# Side-chain replacements in a nanobody against Aplysiidae globin

Target, globin from Aplysiidae: MSLSAAEADLAGKSWAPVFANKDANGDAFLVALFEKFPDSANFFADFKGKSVADIKASPKLRDVSSRIFTRLNEFVNNAADAGKMSAMLSQFAKEHVGFGVGSAQFENVRSMFPGFVASVAAPPAGADAAWTKLFGLIIDALKAAGK

Starting nanobody, numbered sequentially along the chain: EVQLLESGGGEVQPGGSLRLSCAASGFAFEVYLMSWYRQAPGKQREWVSTILIAGSTYYAESVKGRFTISRDNAKNTLYLQMSSLRAEDTAVYYCAKVDFAKTYPGGNAVDYWGQGTLVTVKP

Co-folded model of the target and the binder:
């Protein structure tokens, strides 16, 4: 249902330097995601059918990355609050059913996000497991909504 | 296609300096941490230095204070400035791009290796 207080602390500490420069780091994460999983770009109207080079040059990259990182920041800030997390996960799943985005796309994100965070600034030990669990909650919520 | 092309190796006297370069192409260089490794004859490849996306640098204890890693994202180039070179620094030096899914402190998750450039420190 939520992260433990210790897990949320680890995720928060590892997240803080990433979010402090969210514009640059958000752009970088999306570029790396689309390099590793090119089909992921097709779920964004602004990027469908575009090469990574074209996406890097697009002014829309910042708009998309900012929305994604702002929403993830909300999850991180509430990760240990079981009531808030339950409500946020339910709402997140409802939104993504409407977009046709499912759990498989977020499994791709889960596979690389801890490594990305570590490449920005050295995280505390255990942060990778905390991120894996946080994305696991998101994935489970999408699966429960039939995605 | 990912390519990593090292250059700048050569022979040098003890106490000398060399600057290695690694020209990267085929990927968005600026969004990855980058590392140098080396392999002395008859030994396993060992980690030398890493530079993170935000510019923080890390060094193996054996090279701290003598080697400086840097990057130029506009030129897609990684550098290793080596000074106070010793005979034990003789090795083939490799540029490495990491895989985020395998990134750990200590540099164990290499995605692609360069071809290497030989550094020989004369006795």
């Amino acid at each position: 249902m939520s992260l433990s207080a210790a897990e949320a602390d680890l995720a928060g500490k590892s997240w803080a330097p990433v979010f402090a420069n969210k514009d640059a780091n958000g752009d970088a994460f999306l570029v790396a995601l689309f390099e590793k999983f090119p089909d992921s770009a097709n779920f964004f109207a602004d990027f469908k059918g575009k090469s990574v080079a074209d996406i890097k040059a697009s002014p829309k990259l910042r708009d998309v990355s900012s929305r994604i990182f702002t929403r993830l920041n909300e999850f991180v800030n509430n990760a240990a609050d079981a009531g808030k997390m339950s409500a946020m996960l339910s709402q997140f799943a409802k939104e993504h059913v409407g977009f046709g985005v499912g759990s498989a796309q977020f499994e791709n994100v889960r596979s690389m996000f801890p490594g990305f965070v570590a490449s920005v600034a050295a995280p505390p030990a255990g942060a990778d497991a905390a991120w894996t669990k946080l994305f696991g909650l998101i994935i489970d919520a999408l699966k429960a909504a039939g995605k | 296609e990912v390519q990593l092309l090292e250059s700048g190796g050569g022979e040098v006297q003890p106490g000398g300096s060399l600057r290695l370069s690694c020209a990267a192409s085929g990927f968005a260089f600026e969004v990855y941490l980058m590392s140098w490794y080396r392999q002395a004859p008859g030994k396993q490849r060992e980690w030398v230095s890493t530079i993170l996306i935000a510019g923080s640098t890390y060094y193996a204890e054996s090279v701290k204070g003598r080697f400086t890693i840097s990057r130029d994202n506009a030129k897609n180039t990684l550098y290793l400035q080596m000074s106070s070179l010793r005979a034990e620094d003789t090795a083939v030096y490799y540029c490495a791009k990491v895989d985020f899914a395998k990134t750990y402190p200590g540099g164990n998750a290499v995605d692609y290796w360069g071809q290497g450039t030989l550094v020989t420190v004369k006795p």

All structures and binding outcomes here come from computation, not experiment.

## Trial 1: Y58->V + T103->E

Binder Y58 grazes target A122, and binder T103 grazes target G115. The variant ranks far worse than the starting design, which remains the reference. It has no reliable placement on the globin, a loss these marginal contacts do not explain.

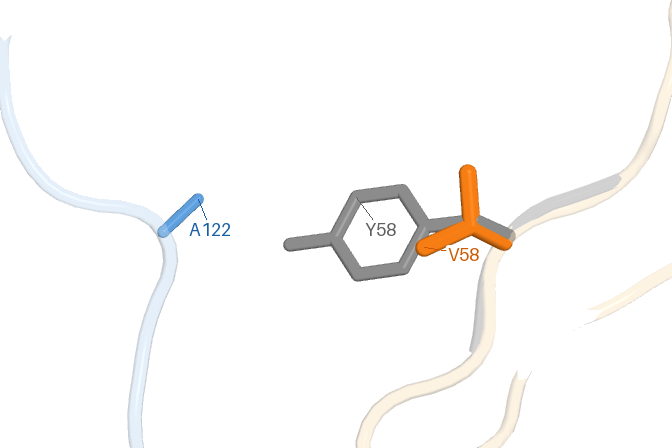
Y58->V near target A122, overlaid on the reference pose, with the old side chain gray, the new one orange and the target blue. Throughout, dashed lines are the polar contacts of just the one model drawn; the discussion ignores those that don't recur across predictions.

## Trial 2: V31->L + Y58->F

In CDR1, binder V31 sits against the helical target residues A28, V31 and A32, while binder Y58 brushes target A122. Computed binding goes down sharply, and no dependable pose emerges. Leucine may be too long for this hydrophobic patch, although its effect is not isolated.

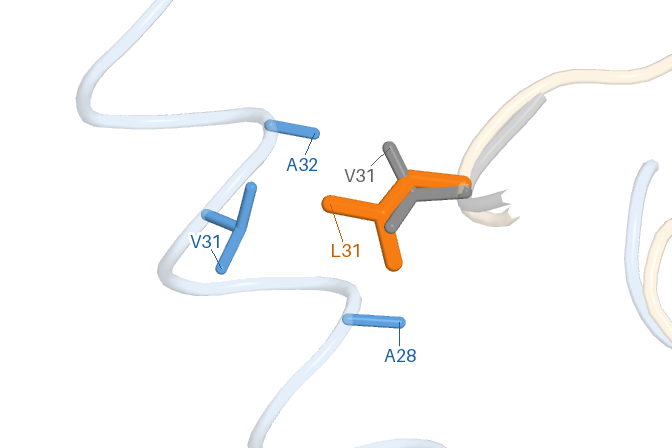
V31->L overlaid on the reference pose, with target A28, V31 and A32.

## Trial 3: A28->S

Binder A28, in CDR1, rests against target K56 and hydrogen-bonds through its backbone to target E35. The replacement ranks better and becomes the reference. Serine keeps both contacts and adds hydrogen bonds to the same residues, suggesting that a small hydroxyl group suits this charged pair.

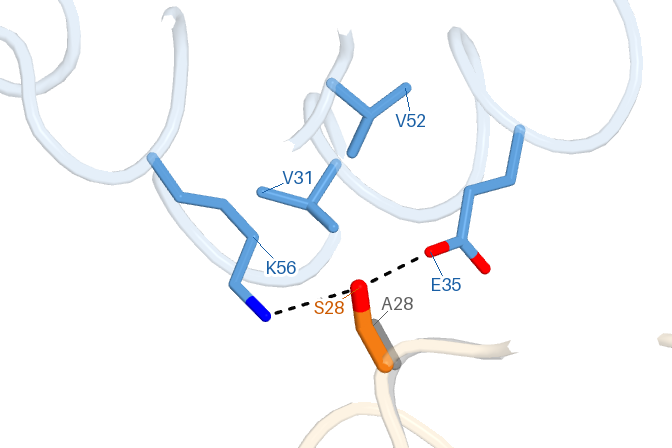
A28->S with target V31, E35, V52 and K56.

## Trial 4: L52->I + A54->F + A101->F

In CDR2, binder L52 lies against target S119 and A121, and binder A54 skims target V120. Binder A101, in CDR3, just reaches target S111 and M112. The combination is predicted to be very harmful and leaves the pose uncertain. The added rings or the altered branching may crowd the interface.

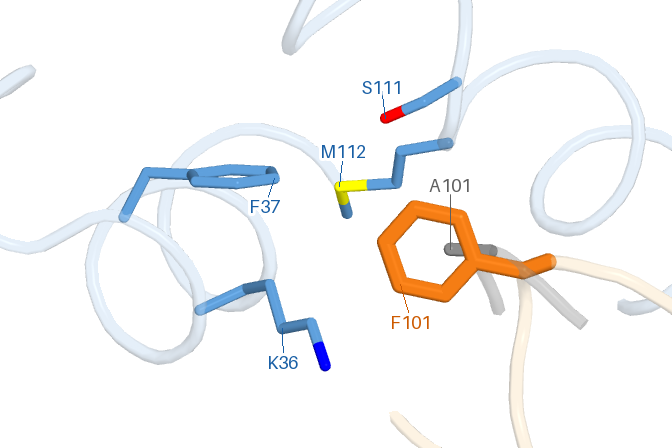
A101->F with target K36, F37, S111 and M112.

## Trial 5: A101->H

Binder A101 has only faint contact with target S111 and M112. With histidine, predicted affinity is lower. The ring settles against target S111, but binder S28 loses its packing against target K56, so accommodating it may disturb the fit elsewhere.

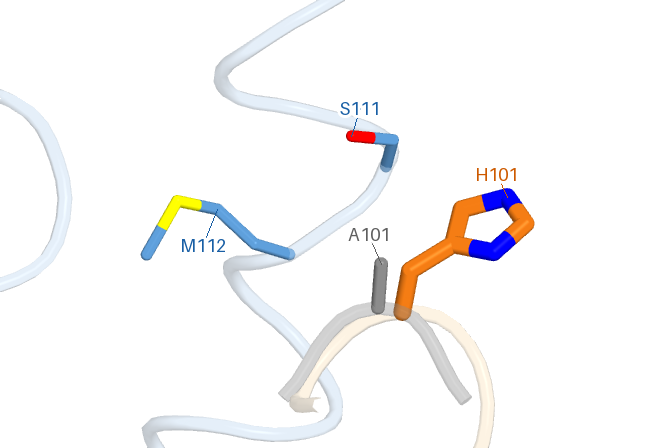
A101->H with target S111 and M112.

## Trial 6: F27->T + V31->L + Y32->F

All three positions lie in CDR1. Binder F27 grazes target E35, binder V31 covers target A28, V31 and A32, and binder Y32 contacts target A32 and hydrogen-bonds to target E35. The variant ranks far worse and cannot be placed reliably. Phenylalanine lacks tyrosine's hydrogen-bonding hydroxyl, which may contribute, but the replacements cannot be separated.

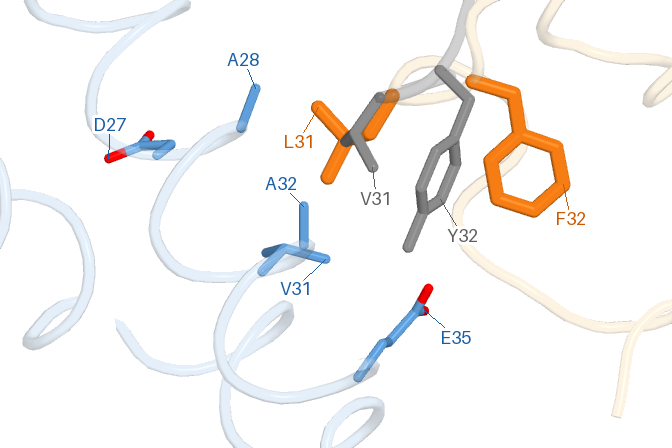
V31->L + Y32->F overlaid on the reference pose, with target D27, A28, V31, A32 and E35.

## Trial 7: V31->L + A54->S

Binder V31 meets target A28, V31 and A32, and binder A54 lightly contacts target V120. Predicted affinity is much lower, with no trustworthy pose. Leucine at binder position 31 has now fared badly in three different combinations, making it the likelier cause.

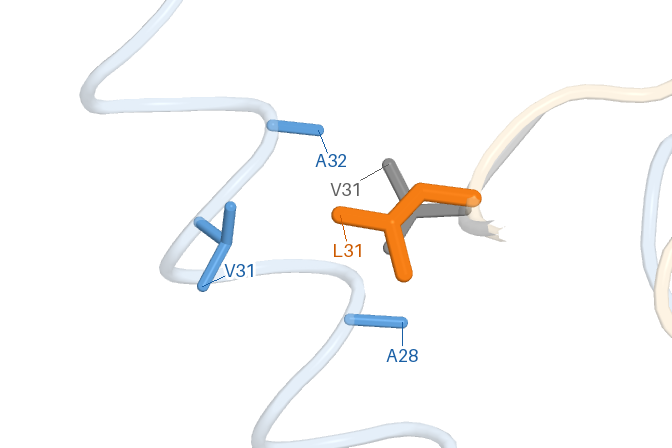
V31->L with target A28, V31 and A32.

## Trial 8: V31->F + D99->K + T103->G

Binder V31 occupies the same hydrophobic patch. In CDR3, binder D99 forms a salt bridge with target K36, and binder T103 skims target G115. Computed binding drops steeply, and the pose is unresolved. Either the larger ring or a positive charge facing target K36 could be responsible.

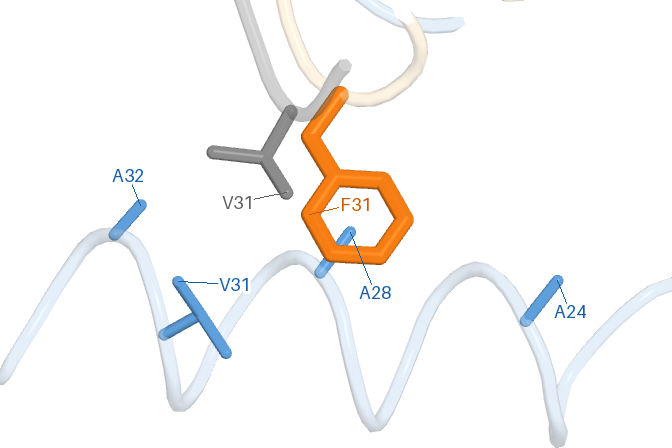
V31->F with target A24, A28, V31 and A32.

## Trial 9: S28->D

Binder S28 hydrogen-bonds to target E35 and K56. Aspartate is predicted to be very harmful, yielding no credible pose. Although its carboxylate could pair with target K56, it cannot donate a hydrogen bond as the hydroxyl does and probably repels target E35.

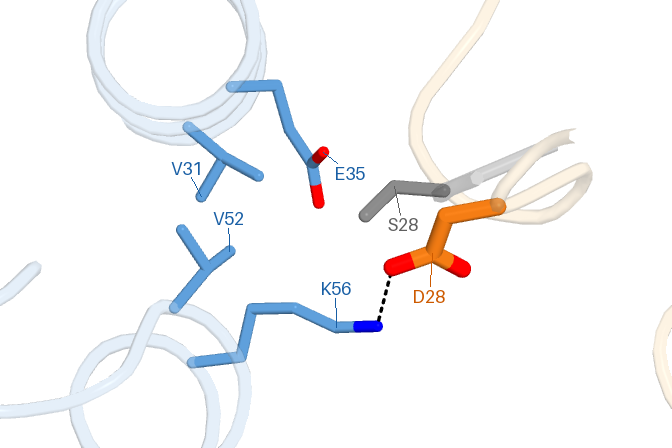
S28->D with target V31, E35, V52 and K56.

## Trial 10: I53->S

Binder I53, in CDR2, nestles against target F116 and S119 and shares a backbone hydrogen bond with the latter. The replacement ranks far worse, with no reliable placement. Serine could in principle keep the backbone bond, so lost hydrophobic bulk is the likely reason.

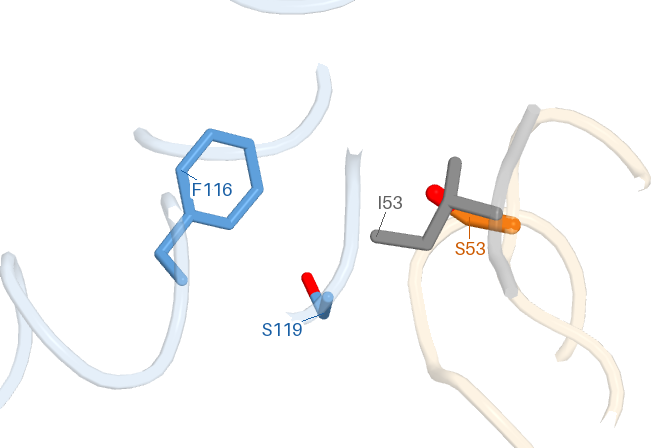
I53->S overlaid on the reference pose, with target F116 and S119.

## Trial 11: I53->L + A54->N

Binder I53 contacts target F116 and S119, while binder A54 only brushes target V120. Predicted affinity is higher, and both replacements join S28 in the reference.

Binder L53 keeps the backbone bond to target S119 and now lies against target S119 and V120. Binder N54 hydrogen-bonds to the backbone of target V120 through both its backbone and its side chain, and also contacts target A121. Binder A101 gains firmer contact with target S111. Asparagine plausibly satisfies exposed backbone groups where the target helix ends, though neither replacement is tested alone.

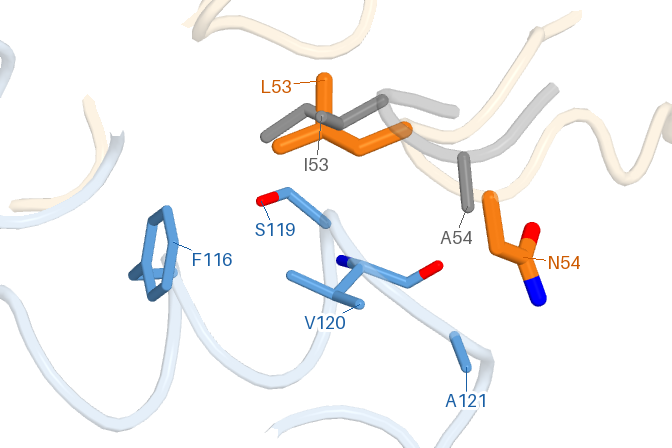
I53->L + A54->N with target F116, S119, V120 and A121.

## Trial 12: L33->A + D99->T + A101->P

Binder L33, in CDR1, rests on target S119, binder D99 pairs with target K36, and binder A101 meets target S111. Computed binding goes up, and all three replacements enter the reference.

The pose shifts. Binder A33 still contacts target S119, binder T99 gives up the salt bridge for glancing contacts, and binder P101 presses against target A118 and S119. Binder F100 leaves target A32 and M112 and gains target P114. Binder Y32 and L52 add packing against target E35 and A122, respectively, while binder N54 loses its side-chain hydrogen bond. A better overall fit may outweigh the lost polar contacts, but no single replacement can be credited.

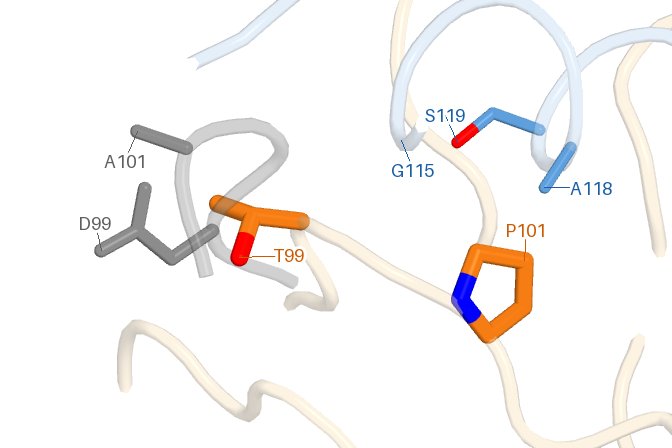
A101->P + D99->T with target G115, A118 and S119, the old binder overlaid on the new pose.

## Trial 13: L52->Y + Y104->G

Binder L52 spans target S119 through A122, whereas binder Y104, in CDR3, has no persistent target contact. The pair ranks far worse. Binder Y52 keeps those contacts and adds target A118, but binder Y32 loses its packing against target E35. The larger ring may strain the fit, or glycine may loosen CDR3.

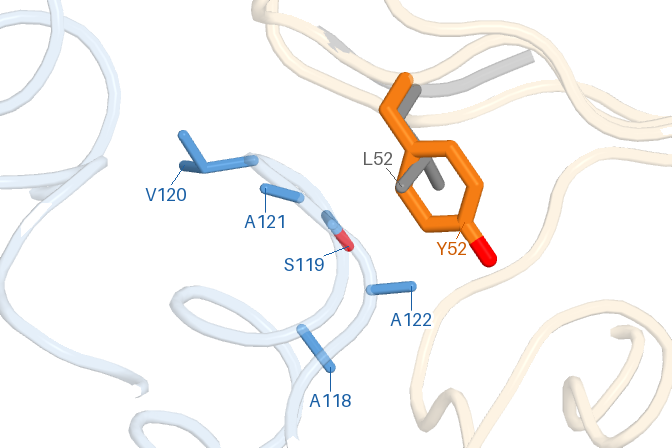
L52->Y with target A118, S119, V120, A121 and A122.

## Trial 14: T103->K

Binder T103 now grazes target A122. The replacement is predicted to be harmless, ranking about level with the reference, and is not carried forward. Lysine makes no lasting target contact, which suggests a peripheral position.

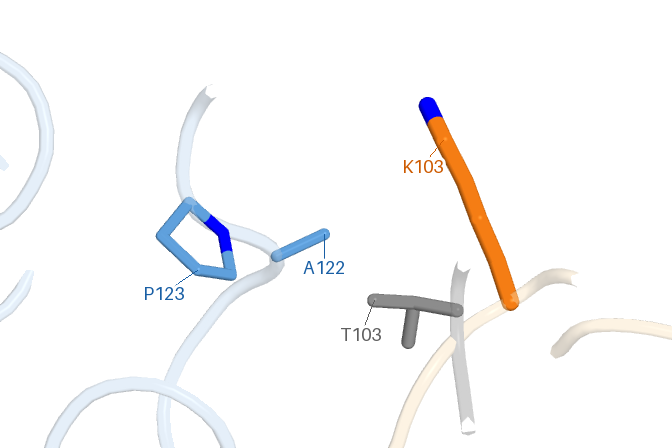
T103->K with target A122 and P123.

## Trial 15: S28->I + Y58->F + F100->P

Binder S28 hydrogen-bonds to target E35 and K56, binder Y58 skims target A122, and binder F100 lies across target P114, G115, A118 and D128. Predicted affinity is far lower.

In a shifted pose, binder I28 contacts target V31, E35 and K56 but keeps only its backbone hydrogen bond, and binder F58 remains marginal. Binder P100 takes over target A118 and S119 from binder P101, and binder L52 loses target A122. Removing the serine hydroxyl and the ring at position 100 may both contribute.

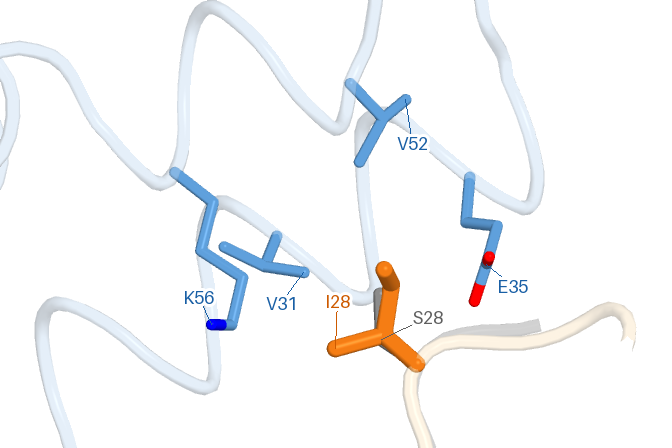
S28->I with target V31, E35, V52 and K56.

## The final design and what the predictions favor

The best design comes from trial 12 and ranks far better than the start, with a confidently predicted interface. It carries A28->S + L33->A + I53->L + A54->N + D99->T + A101->P.

Final sequence: EVQLLESGGGEVQPGGSLRLSCAASGFSFEVYAMSWYRQAPGKQREWVSTILLNGSTYYAESVKGRFTISRDNAKNTLYLQMSSLRAEDTAVYYCAKVTFPKTYPGGNAVDYWGQGTLVTVKP

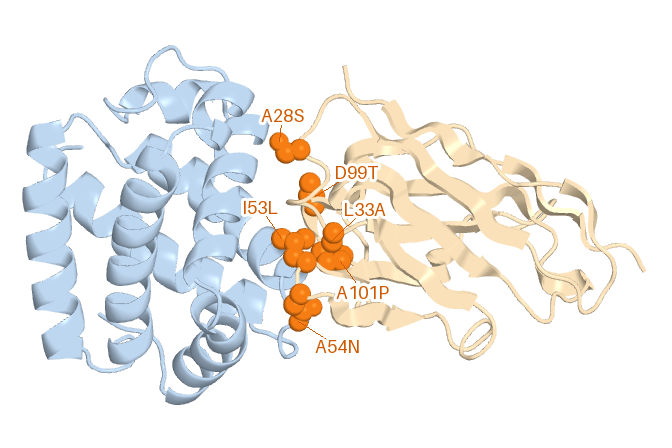
The final complex, with the target pale blue, the binder pale orange and side chains that differ from the start as orange spheres.

The predictions favor a binder that engages two patches. At the first, CDR1 meets target E35 and K56 with polar groups: a small hydroxyl at binder position 28, a salt bridge from binder E30 to target K56, and a hydrogen bond from binder Y32 to target E35. Compact binder V31 covers the adjacent hydrophobic helix face.

At the second, around target P114 to A122, the favored binder has leucines at 52 and 53, asparagine at 54, phenylalanine at 100 and proline at 101. These combine close packing with backbone hydrogen bonds to target S119 and V120. The salt bridge to target K36 is dispensable in the final pose.

The clearest binder choices to avoid are aspartate at 28, serine at 53 and, in the earlier pose, histidine at 101, each predicted to be harmful alone. Larger side chains at 31 or 52 and loss of the ring at 100 also look unfavorable, although that evidence comes only from combined replacements.